Designing a minibinder against a Mucilaginibacter 3-hydroxyacyl-ACP dehydratase

Target dehydratase: METVNDEIFRIDKLDYSDALIKASLFINATSSIFKGHFPGQPVVPGACMLQIVKEVLESAFGQSLQIKKAANLKFIAMIDPLKTTSVQLEISYKSIEDGISFTGKISNVDIVYFKCAATAVAINNT

Starting binder, 63 residues: EEIRTRKLRYRGNDFTVKLTFRDGKLISIDVPFETDIDDEEEQRKLLSFIMRVVYYLWRKYRQ

Predicted structure:
Amino acid sequence: METVNDEIFRIDKLDYSDALIKASLFINATSSIFKGHFPGQPVVPGACMLQIVKEVLESAFGQSLQIKKAANLKFIAMIDPLKTTSVQLEISYKSIEDGISFTGKISNVDIVYFKCAATAVAINNT
Amino acid sequence: EEIRTRKLRYRGNDFTVKLTFRDGKLISIDVPFETDIDDEEEQRKLLSFIMRVVYYLWRKYRQ
Repeated sequence: METVNDEIFRIDKLDYSDALIKASLFINATSSIFKGHFPGQPVVPGACMLQIVKEVLESAFGQSLQIKKAANLKFIAMIDPLKTTSVQLEISYKSIEDGISFTGKISNVDIVYFKCAATAVAINNT
Repeated sequence: EEIRTRKLRYRGNDFTVKLTFRDGKLISIDVPFETDIDDEEEQRKLLSFIMRVVYYLWRKYRQ
């Protein structure tokens, strides 16, 4: 019994310093998600981009997080998994009264794909 | 550069989407996502809806 990893992103490298997180992410072009999103034109879903930002934050803090507010989601370019095998994620964050305020950017060299600004809170159910 | 706005509705909530054009081509879509959703499944459904709209706009205005 083998579990097939169908996740779109896999963390390749993670570097954490001074409230700045940098991650290299491998894109799994064979994910079955791309069959439905979208037929004839695979595109990494926006939900997956926000999810990987959350997961990288969780890895850095050792806690489960829930995004409570995303102030803005900016979609700049489609991530075509047939053209791009890896992307960079940068997260800047700071503590706030009830959680974490952060921004995230997903890019590759000269292309920015996605930016977000959001807040998250810790979840005690880890 | 030109900015156009579109209003979207999801489950009774309105969102204003900002479309930025350069030389007649769509180059970015800004979506405010300021809602207190305590349920991760409902949050995922909202993001799925948003991505379908974004994909439609990309197809309509980038091709």

The site centres on the target strand carrying A70, L73, K74 and F75. The binder's third strand pairs with it through backbone hydrogen bonds, while the binder's helix covers a largely hydrophobic surface that includes target F38, A47, L50, F75 and M78. All structures and binding outcomes here come from computer models of the complex, and none has been measured. Each candidate is made from, and compared with, the best design so far, called the parent.

What does L47→K do in the binder's helix?

Result: The candidate is predicted to bind more weakly. Leucine rests against target A47 and L50, whereas with lysine the binder cannot be placed reliably. A charge is probably unwelcome beside these nonpolar side chains.

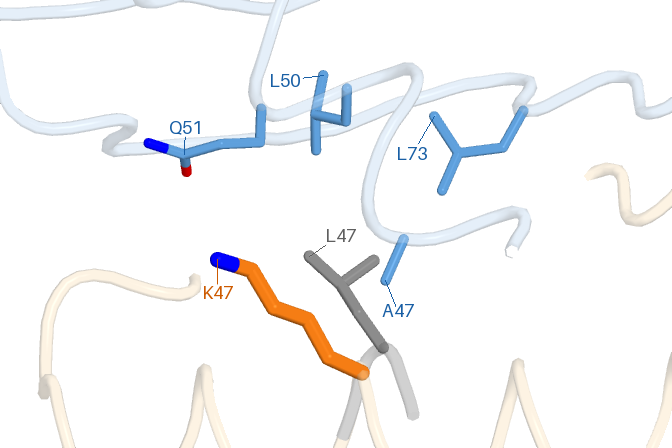
L47→K near target A47, L50, Q51 and L73, with the old side chain gray, the new one orange and the target's residues blue. Here and below, any dashes link polar atoms that lie close in one sampled model; the description keeps to bonds found in a majority of the models.

How does W58→M, farther along the helix, fare?

Result: It is predicted to be tolerated, and the parent stays. Methionine keeps tryptophan's contacts with target F75, A77 and M78 and adds I76, although binder D30 loses its salt bridge to target K74. A flexible hydrophobic side chain seems able to replace the rings.

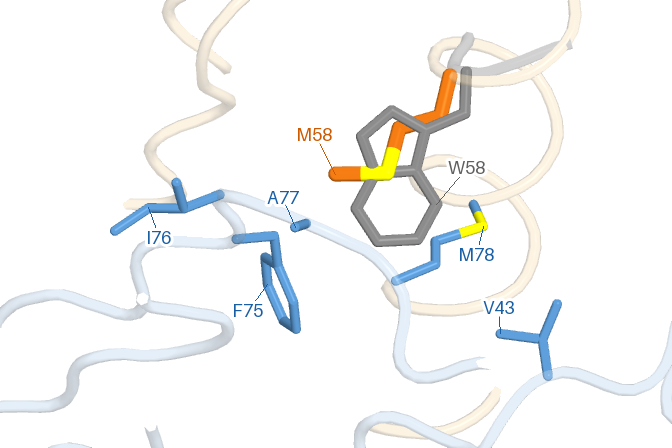
W58→M beside target F75, I76, A77 and M78.

What follows from I29→L in the binder's pairing strand?

Result: The substitution is expected to reduce affinity. Both residues make a backbone hydrogen bond with target F75, so the contacts do not explain the loss. One possibility is that β-branched isoleucine better supports the strand's shape.

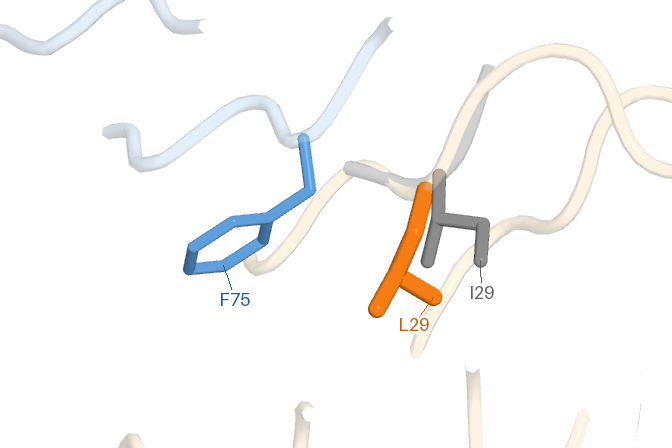
I29→L next to target F75.

What is the effect of D30→Y, one position along?

Result: It is predicted to be damaging. Aspartate lies against target K74 and forms a salt bridge with it, while the tyrosine candidate has no dependable modelled arrangement. The lost charge, the added bulk or both could be responsible.

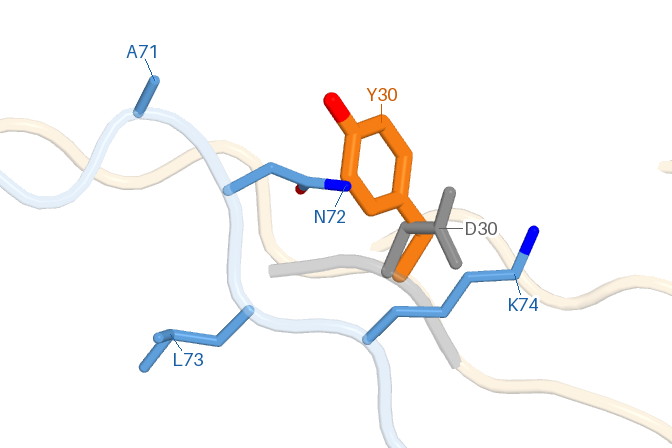
D30→Y laid onto the parent's pose, near target A71, N72, L73 and K74.

Does D39→N, in the loop before the binder's helix, alter binding?

Result: Predicted binding is about the same, and the parent stays. Aspartate only grazes target Q66, and asparagine makes no lasting contact, so this charge appears to matter little.

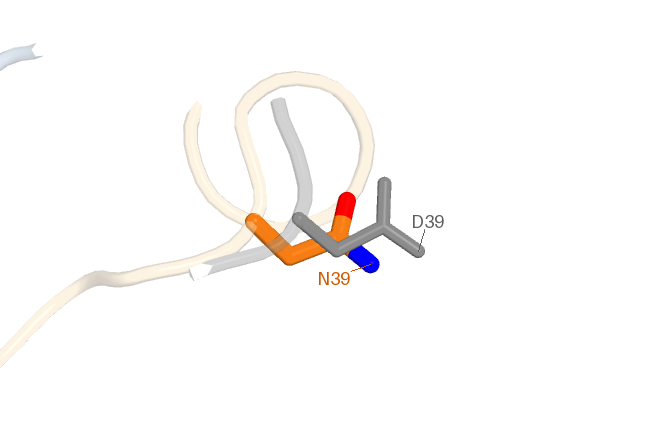
D39→N, with no target residue close enough to be drawn.

What happens when F33→Y adds a hydroxyl to the pairing strand?

Result: The candidate is about as likely to bind, by the model, and is not kept. Either ring sits against target A70 and L73. The tyrosine's backbone gains a hydrogen bond to that of A70, but binder D38 loses its salt bridge to target K68 and binder W58 leaves target F75. These changes may offset one another.

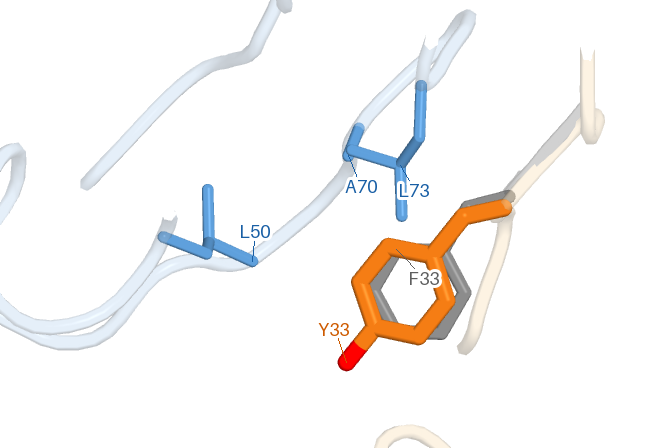
F33→Y among target L50, A70 and L73.

How does the binder respond to S28→Q in the same strand?

Result: Affinity is expected to hold steady, and serine stays. Both side chains touch target I76, so the longer one finds no new partner. Binder D30 and W58 lose packing against target K74 and A77, respectively, at no apparent cost.

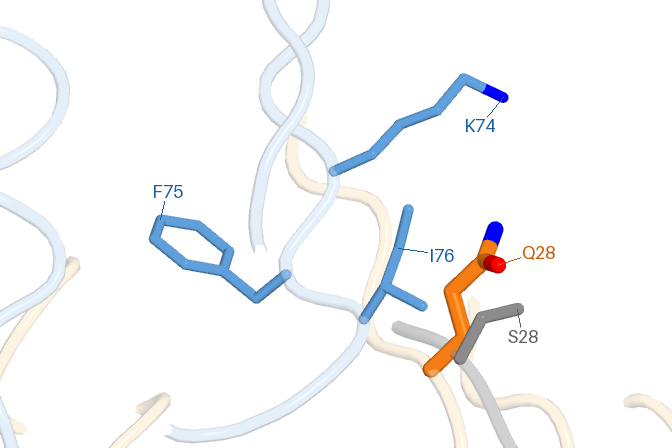
S28→Q near target K74, F75 and I76.

What does Q43→H do early in the binder's helix?

Result: The candidate is predicted to bind far more tightly and becomes the parent. Histidine keeps glutamine's hydrogen bond to the backbone of target I67 and also packs against Q66 and I67, a double role suited to a flat, polar ring.

The binder shifts as well. Its D30 now touches target N72 and hydrogen-bonds to both N72 and the L73 backbone. Salt bridges from binder D30 to target K74 and from binder E40 to target K54 disappear, as does the contact of binder V31 with target F75. The gain may reflect both the added packing and the new seating.

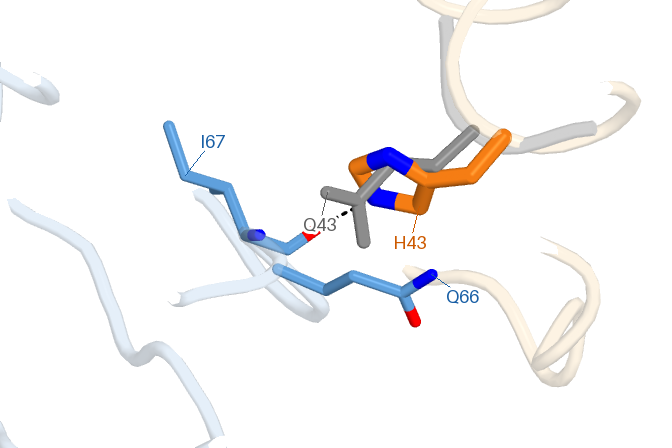
Q43→H beside target Q66 and I67, with the old binder laid onto the new pose.

With H43 in place, what comes of D30→E?

Result: It is predicted to diminish binding. Glutamate still touches target K74 but gives up all contact with N72 and the hydrogen bond to the L73 backbone, although binder W58 regains target F75. With the charge unchanged, the extra length probably fits these polar partners poorly in this parent.

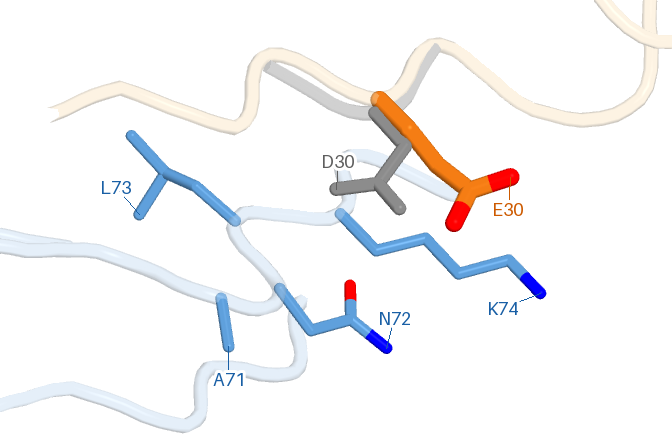
D30→E facing target A71, N72, L73 and K74.

How does L47→K fare in the parent carrying H43?

Result: This candidate is far less likely to bind, by the model. Leucine here contacts target L50, and lysine again leaves the binder's placement uncertain. Seeing this in both parents suggests that the position is ill suited to a positive charge.

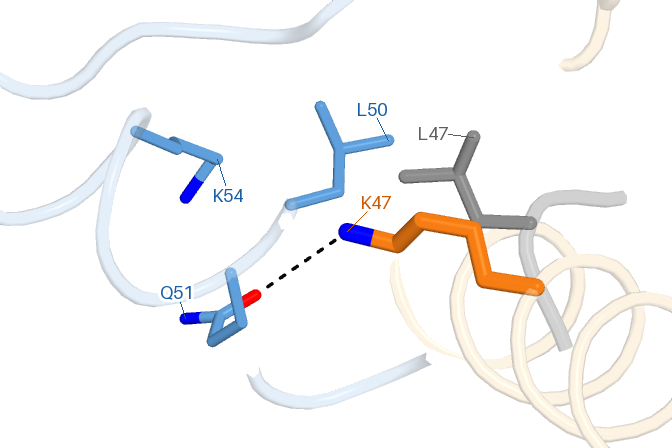
L47→K near target L50, Q51 and K54.

What happens when Y55→D swaps a ring in the helix for a small acid?

Result: The substitution is predicted to be tolerated but is not carried forward. Tyrosine leans on target F38. Aspartate instead touches target H37 and hydrogen-bonds to it and to the G46 backbone, while binder W58 picks up target F75. The new contacts plausibly compensate for the lost aromatic packing.

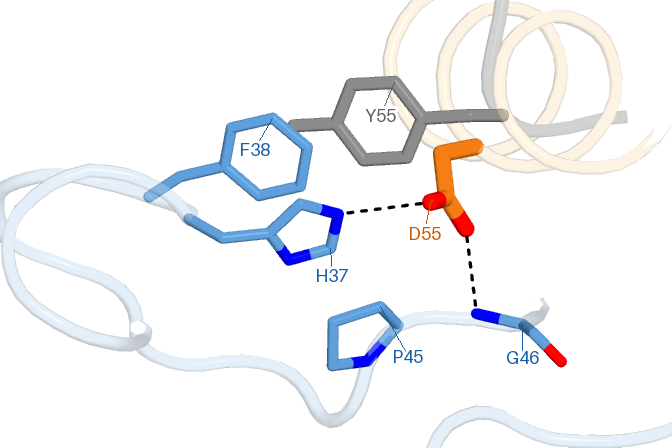
Y55→D among target H37, F38, P45 and G46.

What is the effect of P32→T within the pairing strand?

Result: It is expected to enhance affinity, and it joins H43 in the new parent. Proline only brushes target A70 and A71, whereas threonine hydrogen-bonds to the A71 backbone. Threonine also favors strands and has the backbone NH that proline lacks, which may help.

Elsewhere, binder D30 recovers its salt bridge to target K74 but loses its bond to the L73 backbone. Binder V31 and Y55 gain packing on target L73 and M78, respectively, and binder S28 leaves target I76.

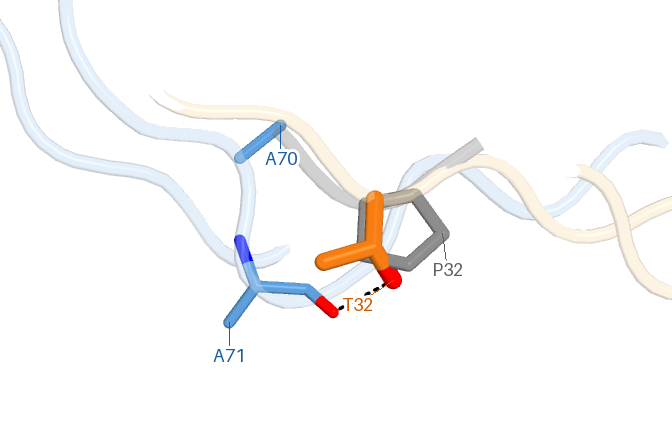
P32→T alongside target A70 and A71.

Does reversing a charge late in the helix with R59→E matter?

Result: Predicted binding hardly changes, so arginine stays. It only skims target F38, and glutamate has no consistent partner. Binder R62 loses its hydrogen bond to the backbone of target I76, which suggests that this bond is dispensable.

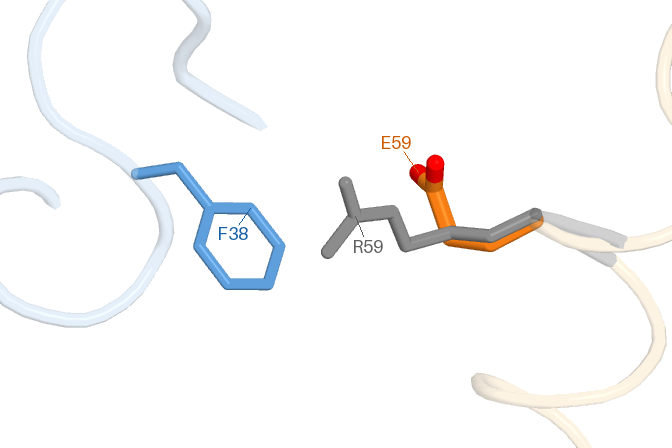
R59→E near target F38.

What does D30→E do now that the binder carries T32?

Result: Here it is predicted to be tolerated, though it is not adopted. Glutamate lacks aspartate's salt bridge to target K74, but still touches N72 and K74 and keeps the hydrogen bond to N72. Retaining N72 may be why a substitution that hurts the earlier parent is neutral in this one.

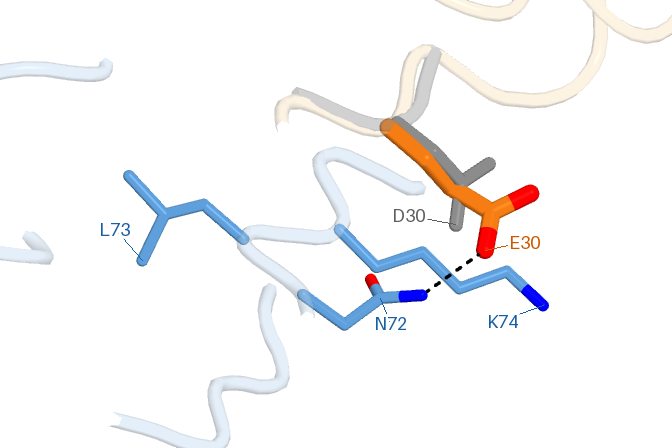
D30→E beside target N72, L73 and K74.

And how does Y55→D fare alongside T32?

Result: Affinity is again expected to stay level, and tyrosine remains. Its packing against target F38, V43 and M78 gives way to contacts with H37 and P45 and hydrogen bonds to H37 and the G46 backbone. Binder R62 also loses its bond to target I76. This region seems to offer comparable hydrophobic and polar options.

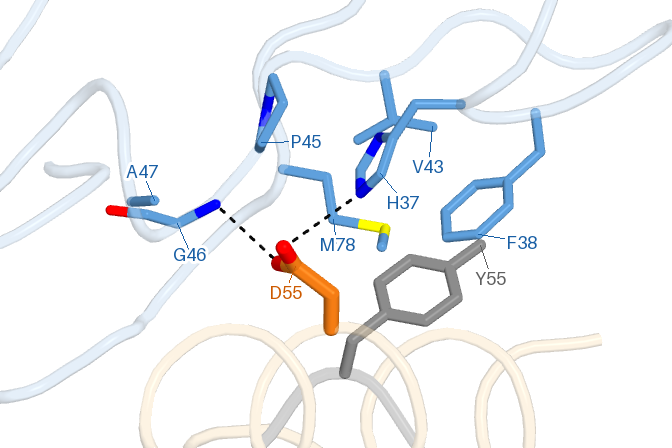
Y55→D among target H37, F38, V43, P45, G46 and M78.

What follows from Q63→N at the binder's C-terminus?

Result: The candidate is no more or less likely to bind, by the model, and the parent stays. Neither amide has a stable contact with the target, which probably explains the indifference.

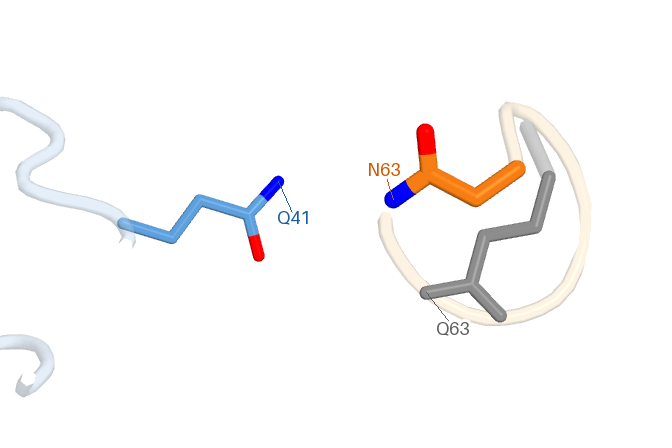
Q63→N with target Q41.

The best design overall carries Q43→H/P32→T. It is predicted to bind far more tightly than the starting binder, with a confidently modelled interface.

Its sequence: EEIRTRKLRYRGNDFTVKLTFRDGKLISIDVTFETDIDDEEEHRKLLSFIMRVVYYLWRKYRQ

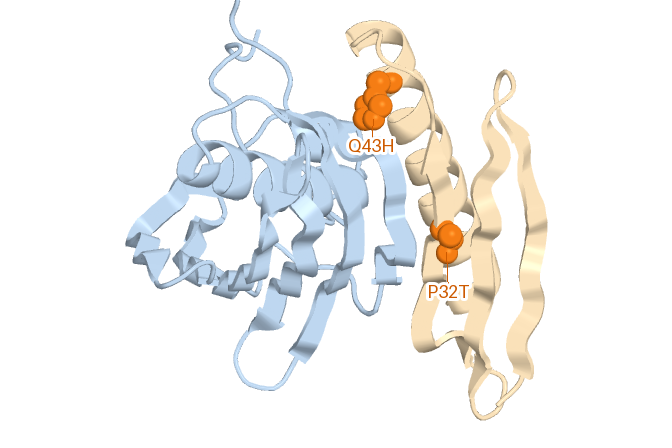
The whole final complex, with the target pale blue, the binder pale orange and the side chains of Q43→H/P32→T as orange spheres.

The predictions favor a binder that pairs along the target's strand, with binder I29, V31, F33 and T35 bonding backbone to backbone with target F75, L73, A70 and K68. Within this binder strand, they prefer isoleucine to leucine at 29 and threonine to proline at 32, and accept phenylalanine or tyrosine at 33. Aspartate is the most dependable choice tried at 30, facing target N72 and K74. Beyond the strand, binder D38 pairs with target K68, and histidine is strongly favored at 43, where it both packs and hydrogen-bonds at target Q66 and I67.

Along the helix, binder M51, V54, Y55 and W58 cover the hydrophobic surface around target F75 and M78, with methionine tolerated at 58 and a hydrogen-bonding aspartate at 55. The substitutions tried at binder 28, 39, 59 and 63 make little predicted difference. The models argue against tyrosine at 30, glutamate there when it loses target N72, and lysine at 47, even though binder L47 is not among the final design's steady contacts.